Q: The target is a bacterial metal-sensitive transcriptional regulator, possibly one domain of it. Target sequence: MHLDEQQRDAVLKRLRRIEGQIRGLQRMVEEDRYCGDVLNQISSVQQALRSVGKVITRTHLETCVTDALRSGDPEAARRTYDEIMDLLYKQLK
The binder is an antibody Fv, a heavy and a light chain, each numbered sequentially from its first residue. Starting design: VH: QVQLVQSGAEVKKPGSSVKVSCKASGGIFRNLAISWVRQAPGQGLEWMGGIDLFDDTINYAQKFQGRVTITADESTSTAYMELSSLRSEDTAVYYCARVSMSSTSNAMDVWGKGTTVTVSS VL: QSVLTQPPSVSAAPGQKVTISCSGSSSNIGFYGVSWYQQLPGTAPKLLIYDDDERPSGIPDRFSGSKSGTSATLGITGLQTGDEADYYCGTLLIPNTNTGVFGGGTKLTVL

The two are predicted to dock like this:
């Protein structure tokens, strides 16, 4: 995985926000808040995590394609296709 | 250091559309989340919708669903808000603002100066 | 009708303290962080407080925020005539747009 410095900073900012949301969930549970409210917040955290995963996956695939094109090596192309398929199957589970 | 520069004032007739632009500078456009907020004369702030350029997610306030379209052009670092089927009550100042993605309140920490849209016959 | 309720106006003398309330519900303020904005006459809003009680760089510590349950409060001490403005609370999550995002605003008059 290759994130440039600015992309890594953006991803880390989103992860720090998610960390804050999780601390908020802990407080909601400690306060015996209504379970519907807790479940809505859990859904919000899941969406935020999926957003980060989407960006990381996109960035990695773009890197793999660029490297394969520059190499001109058929084995690099095959390795890139295999890696893309592995990542896609991880996203489907 | 992010700055948001909005397009100029517009005068529109009822039933037409307006498209307001918001050009971002001083940051990486793809890392931004941009909200659109309007303010009718003498009234409060009203959130209309927003785009998260990080993952291309777009959300609209229910009141504007069906009339508002938010888009972005990465090549010009510009976000757009288009409001259709204009009515006189759509006369307002329209702001774009950056949403801070390090906060749990989605605080709007950078604002454009606003674009005045006047709807009159 | 705003989902977040603020008093329409408050006033106090220079040098005094004032508080501005923002009342919501378990589905908005009880969920999300609260932001506060200052709007000076003829200008765009400016962020004063985020995440209930945090100040952005450049905001003096005489501005403070707090939250208890479904109610948030902006406190302003050492009032100055330049503080005369409209103040808005807000709570925003970019993915969720069906909850109230701004209060109706509070006009602060410094007498």
How does it sit?

A: It lies across a mostly helical surface rich in arginine and lysine. Heavy-chain CDR-H2 supplies acids and one aromatic: D52 forms a salt bridge with the target's R14, D56 another with R58, D55 hydrogen-bonds to S51, and F54 packs among A10, V11, R14, V52 and V55. In CDR-H1, I28 rests on Q6 and N31 on A10, while R30 lies near R58, a like charge. CDR-H3 reaches R14, R17 and G20. On the light chain, CDR-L1 covers M28, R33, D37, N40 and Q41.

Q: How far can any of this be trusted?

A: Everything here is computed, not measured: the structures are modelled, and each verdict comes from a structure prediction model's interface score, not an assay.

Q: Take heavy-chain S100Q with light-chain F31T. S100, in CDR-H3, has no steady target contact; F31, in CDR-L1, packs on M28, D37, N40 and Q41. What does the double mutant do?

A: It is predicted to improve binding, and both swaps carry forward. T31 gives up the broad aromatic packing and hydrogen-bonds to the target's R33, while Q100 only grazes K13. Elsewhere, F54 gains a backbone hydrogen bond to R58 and N31 loses its packing on A10. A small polar side chain may suit the spot beside R33 better than a ring, though the two swaps are not separated.

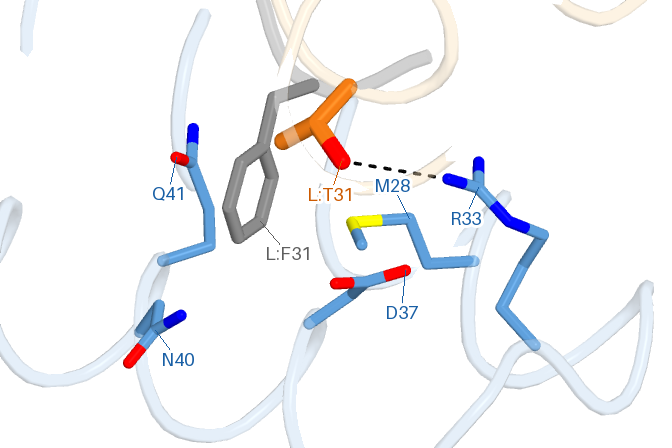
Light-chain F31T, old side chain gray and new one orange, with the target's M28, R33, D37, N40 and Q41 in blue. Dashes in these pictures mark polar contacts in a single prediction; a bond that most other predictions lack is treated as absent in the text.

Q: On that running best, four heavy-chain swaps come together: R30S and A33I in CDR-H1, S103A and S105W in CDR-H3. R30 is the arginine near R58, A33 touches nothing steadily, S103 packs on G20, and S105 brushes R17. What follows?

A: A predicted gain, so all four stay. S30 makes no steady contact, but it removes a positive charge from beside the target's R58, which plausibly helps. I33 lightly touches R14, A103 packs on R17, G20 and Q21, and W105 has no steady contact. Credit cannot be divided among the four.

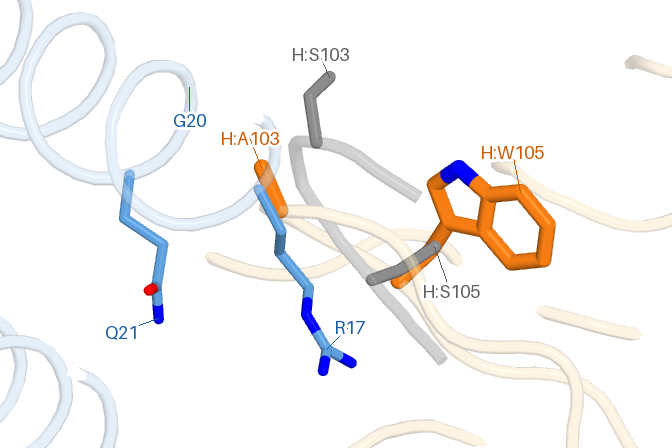
Heavy-chain S103A and S105W near the target's R17, G20 and Q21.

Q: Next, heavy-chain N106D with light-chain G33D. Neither N106, in CDR-H3, nor G33, in CDR-L1, has a steady contact in the running best. What does adding two acids do?

A: Predicted affinity rises, and the mutant becomes the running best. D106 forms a salt bridge with the target's R17, a natural match of opposite charges, while D33 still contacts nothing steadily. Q100 now hydrogen-bonds to K13, and M101 packs on K13 and bonds to it through its backbone. A103 loses its packing on G20 and Q21. The new salt bridge is the likeliest contributor, but G33D is not tested apart from it.

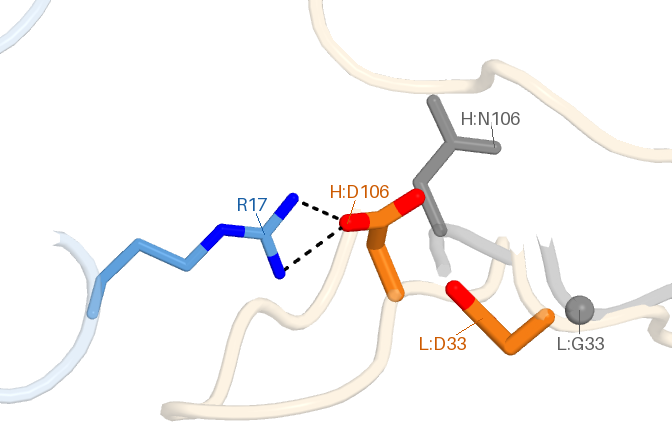
Heavy-chain N106D and light-chain G33D, with the target's R17.

Q: Now heavy-chain I28T with light-chain T31F. I28 packs on Q6; T31 packs on M28 and hydrogen-bonds to R33. Does the phenylalanine work in this newer background?

A: The predicted effect is strongly negative, and the running best stands. T28 keeps its packing on the target's Q6 and adds a hydrogen bond to it, so that contact looks intact. F31 packs on G24, M28 and Q41 but loses the bond to R33. That lost polar contact may matter, since a phenylalanine side chain cannot hydrogen-bond as threonine does.

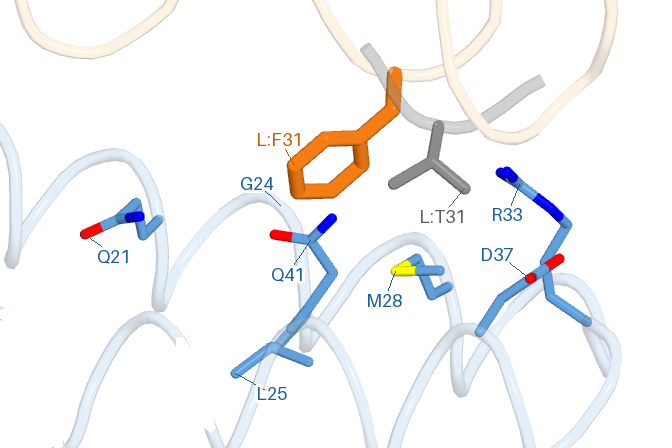
Light-chain T31F among the target's G24, M28, R33, D37 and Q41.

Q: What about heavy-chain D55H with light-chain G30Q? D55, in CDR-H2, packs on S51, hydrogen-bonds to it and makes a backbone bond to K54. G30, in CDR-L1, makes a backbone bond to R33.

A: A large predicted loss; neither swap is kept. The model finds no reliable placement for this mutant, so there are no new contacts to compare. Giving up an acid near a lysine may hurt, but G30Q could be equally to blame.

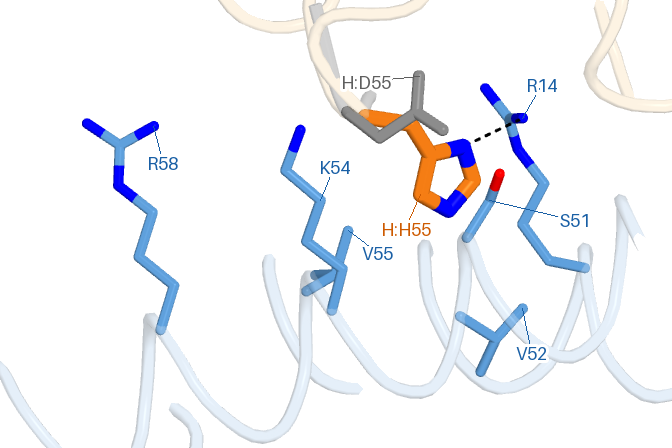
Heavy-chain D55H near the target's S51, K54 and R58.

Q: Four heavy-chain swaps next: S30P, D56N, T104W and D106H. S30 has no steady contact, D56 bridges to R58, T104 in CDR-H3 brushes R17, and D106 bridges to R17. How does the mutant fare?

A: Predicted binding is sharply reduced, and the running best is unchanged. Again the modelled complex is too uncertain to read contacts from. Two acids that face arginines are replaced at once, which fits a loss of charge pairing, but the proline and the tryptophan are confounded with them.

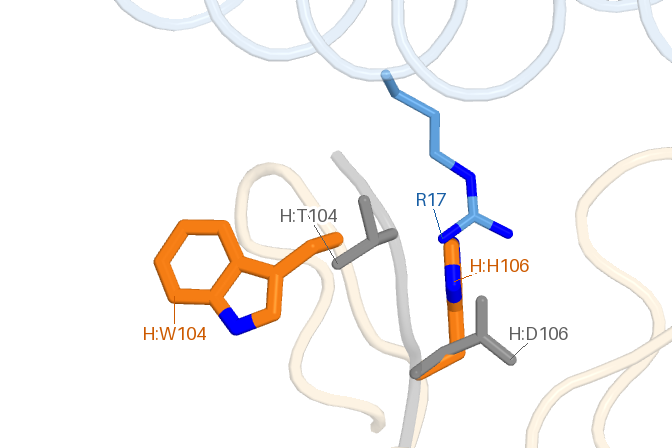
Heavy-chain T104W and D106H near the target's R17, with the mutant laid onto the running best's pose.

Q: Heavy-chain A103S with light-chain T31F? A103 lightly touches R16, R17 and G20, and T31 still holds M28 and R33.

A: It is predicted to impair binding badly, so both are dropped. S103 packs on the target's R16 alone. F31 packs on G24, M28 and Q41 and again lacks the bond to R33. Hydrogen bonds from Q100 to K13, from S26 to D37 and from G30's backbone to R33 also vanish. The damage reaches both chains, and the pair does not show which swap starts it.

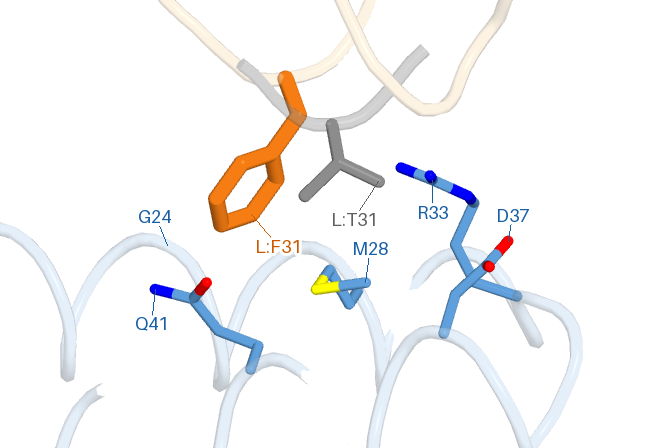
Light-chain T31F with the target's G24, M28, R33, D37 and Q41.

Q: Consider two heavy-chain swaps, D56E and Q100L. D56 pairs with R58, and Q100 hydrogen-bonds to K13. One keeps its charge; the other gives up its polarity.

A: Predicted affinity falls heavily, and the running best holds. E56 still makes the salt bridge with the target's R58, so that contact does not explain the drop. L100 has no steady contact, and backbone bonds from M101 to K13 and W105 to R17 are lost too. A leucine side chain cannot replace glutamine's hydrogen bond, making Q100L the likelier culprit, though not a proven one.

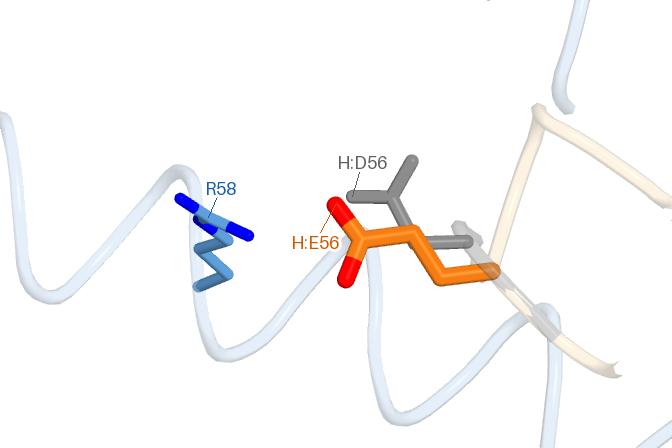
Heavy-chain D56E and the target's R58.

Q: Then heavy-chain N31L with D55W: a larger greasy residue where N31 lightly touches A10 and R14, and an indole in place of the acid at S51 and K54?

A: A large predicted loss, and neither is carried forward. No dependable pose emerges. Tryptophan removes the negative charge at 55 and adds much bulk, either of which could be costly, but N31L changes at the same time.

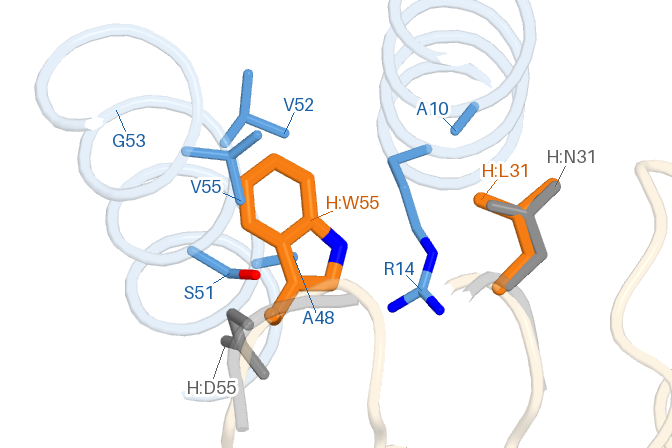
Heavy-chain N31L and D55W near the target's A10, R14, S51 and V55, with the mutant laid onto the running best's pose.

Q: Heavy-chain F54Y comes with three light-chain CDR-L1 swaps, S26D, S27D and G30V. F54 fills the patch of A10, V11, R14, V52 and V55; S26 bonds to D37 and, through its backbone, to R33; S27 brushes D37; G30's backbone bonds to R33. What happens?

A: Predicted binding is much reduced, and the running best remains. The interface is not modelled with confidence. Two new acids near the target's D37 could bring repulsion between like charges, but four simultaneous swaps leave the cause open.

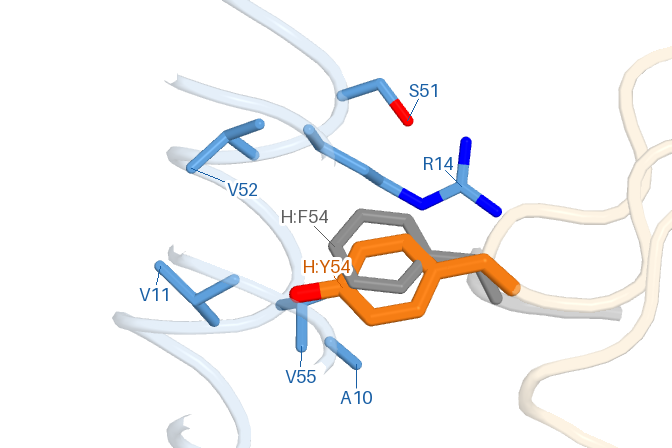
Heavy-chain F54Y with the target's A10, V11, R14, V52 and V55.

Q: If R33 matters, why not an acid there? Try light-chain T31D with N98P, a CDR-L3 position without steady contact.

A: The predicted effect is strongly negative, and both swaps are rejected. D31 does form a salt bridge with the target's R33, yet the packing on M28 goes, along with S26's bonds to R33 and D37 and G30's backbone bond to R33. One charge pair apparently does not make up for the rest. P98 touches nothing steadily, but its part is untested.

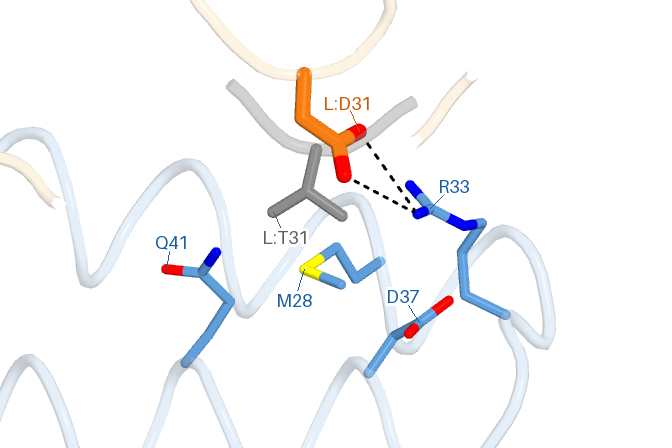
Light-chain T31D with the target's M28, R33, D37 and Q41.

Q: Back to heavy-chain CDR-H2: F54M and D55E. One keeps a hydrophobic side chain, the other keeps the charge.

A: Even so, a large predicted loss, and the running best stays. The model gives no trustworthy arrangement, so contacts cannot say why. Methionine lacks the aromatic ring, and glutamate is longer than aspartate; either change could upset a close fit.

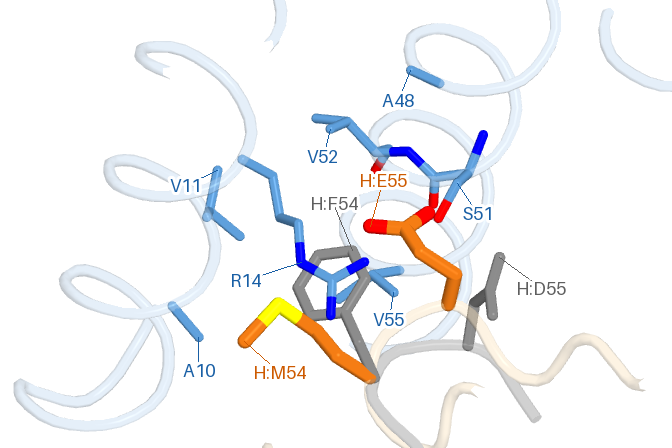
Heavy-chain F54M and D55E near the target's A10, V11, R14, S51 and V55, with the mutant laid onto the running best's pose.

Q: And heavy-chain D52Q and D55E with light-chain S26G and G30V? D52 is the partner of R14.

A: It is predicted to impair binding severely; nothing is kept. The pose is again unreliable. Glutamine is neutral, so D52Q cannot preserve the salt bridge to the target's R14, a plausible cost among four tangled changes.

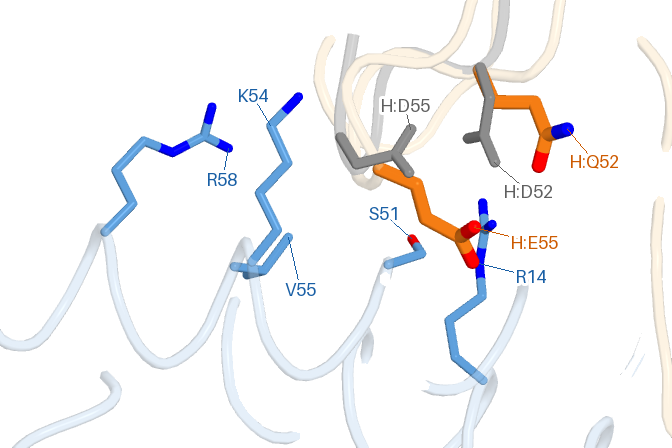
Heavy-chain D52Q and D55E near the target's R14, S51 and K54, with the mutant laid onto the running best's pose.

Q: Something gentler in heavy-chain CDR-H1: I28V and I33T. I28 packs on Q6, and I33 lightly touches R14.

A: A clear predicted loss, short of the largest ones, so the running best is retained. V28 still packs on the target's Q6 and T33 still grazes R14. The differences appear in CDR-H3, where M101 no longer packs on K13 and R14, and W105 loses its backbone bond to R17. The contacts do not show why these swaps would cause that.

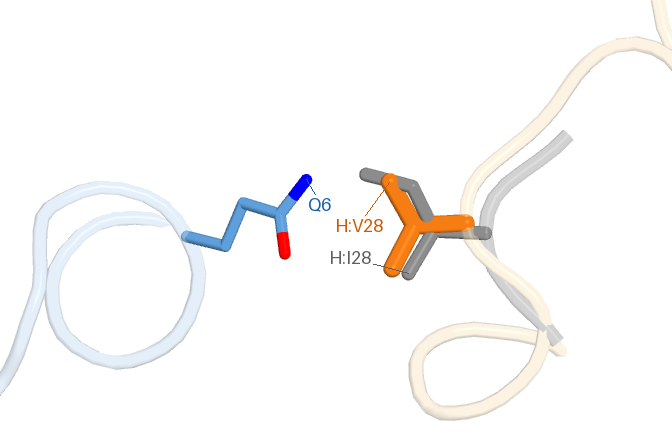
Heavy-chain I28V and the target's Q6.

Q: Four together: heavy-chain I28T and A103S, light-chain T31F and Y32N. Y32, in CDR-L1, packs on Q41 and hydrogen-bonds to it.

A: Predicted binding is plainly reduced, and the running best survives. T28 hydrogen-bonds to the target's Q6, S103 packs on R16, and F31 packs on M28 and Q41 without the bond to R33. N32 has no steady contact, so both of Y32's contacts with Q41 are gone. Losing that large aromatic side chain may contribute, but no single swap can be blamed.

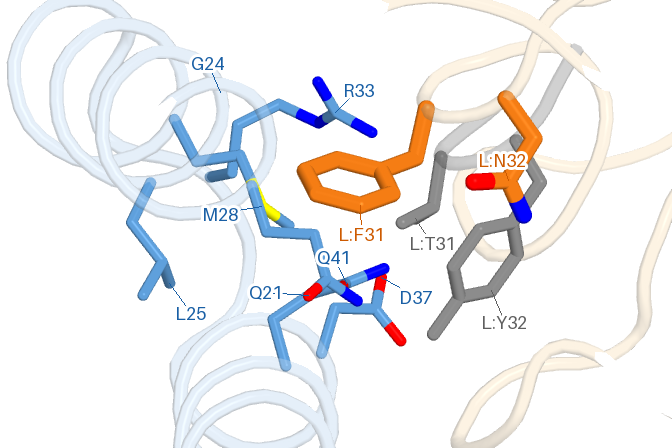
Light-chain T31F and Y32N with the target's M28, R33, D37 and Q41.

Q: Last, heavy-chain F54Y with light-chain S27Y. Does the tyrosine do better with different company?

A: No: predicted affinity falls steeply, and neither swap is adopted. Y54 still packs on the target's A10, R14 and V55 but loses V11 and V52. Y27 only brushes Y34 and N40. D56's salt bridge to R58, Q100's bond to K13 and S26's backbone bond to R33 also disappear. The added hydroxyl may suit this largely hydrophobic patch poorly, though S27Y shares the blame.

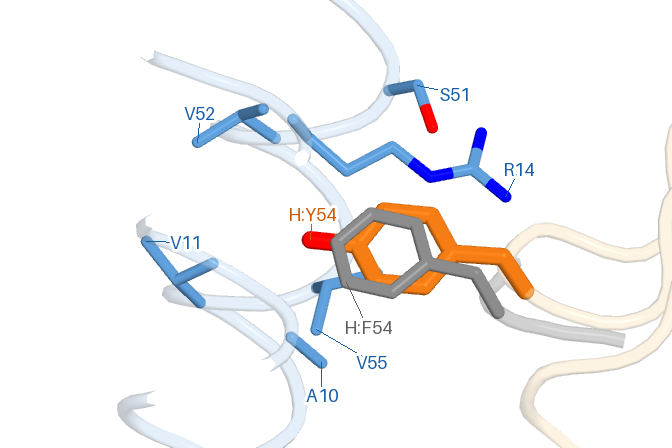
Heavy-chain F54Y with the target's A10, V11, R14, V52 and V55.

Q: Which design is the overall best?

A: The N106D/G33D mutant, which also carries the six swaps accepted before it. It is predicted to bind far better than the start, with moderate confidence in its interface. Final design: VH: QVQLVQSGAEVKKPGSSVKVSCKASGGIFSNLIISWVRQAPGQGLEWMGGIDLFDDTINYAQKFQGRVTITADESTSTAYMELSSLRSEDTAVYYCARVQMSATWDAMDVWGKGTTVTVSS VL: QSVLTQPPSVSAAPGQKVTISCSGSSSNIGTYDVSWYQQLPGTAPKLLIYDDDERPSGIPDRFSGSKSGTSATLGITGLQTGDEADYYCGTLLIPNTNTGVFGGGTKLTVL

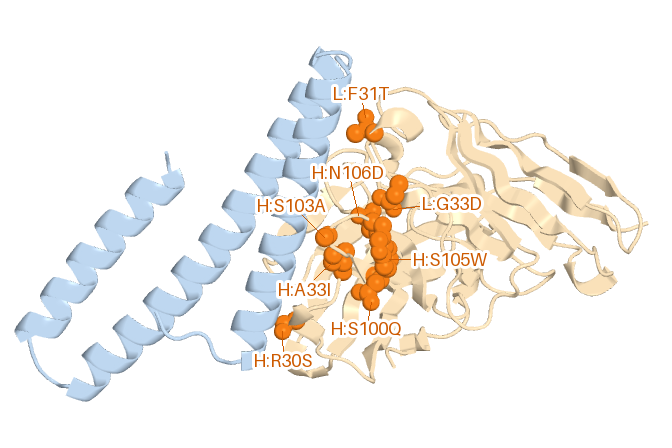
The whole final complex, target pale blue and binder pale orange, with side chains that differ from the start as orange spheres.

Q: So what does this target want from a binder?

A: The predictions favor acids set against its basic surface: heavy-chain D52 for R14, D56 for R58 and D106 for R17, with D55 at S51 and K54. Every swap at D55 loses, glutamate included, so charge alone may not be enough, though each comes with other changes. At heavy-chain 54 they favor phenylalanine over tyrosine or methionine, in a patch of A10, V11, V52 and V55 beside R14. At heavy-chain 100, a polar glutamine that can reach K13 looks better than leucine.

On the light chain, small, polar T31 fares better than phenylalanine or aspartate, always in combination, and Y32 and the backbones of S26 and G30 help hold Q41 and R33. Heavy-chain I28 seems best left alone, although its replacements keep touching Q6.

What to avoid, on these predictions, is positive charge near R58, loss of the acids facing arginines, and bulk at light-chain 31. A single new contact, even a salt bridge, is no guarantee if its neighbors let go.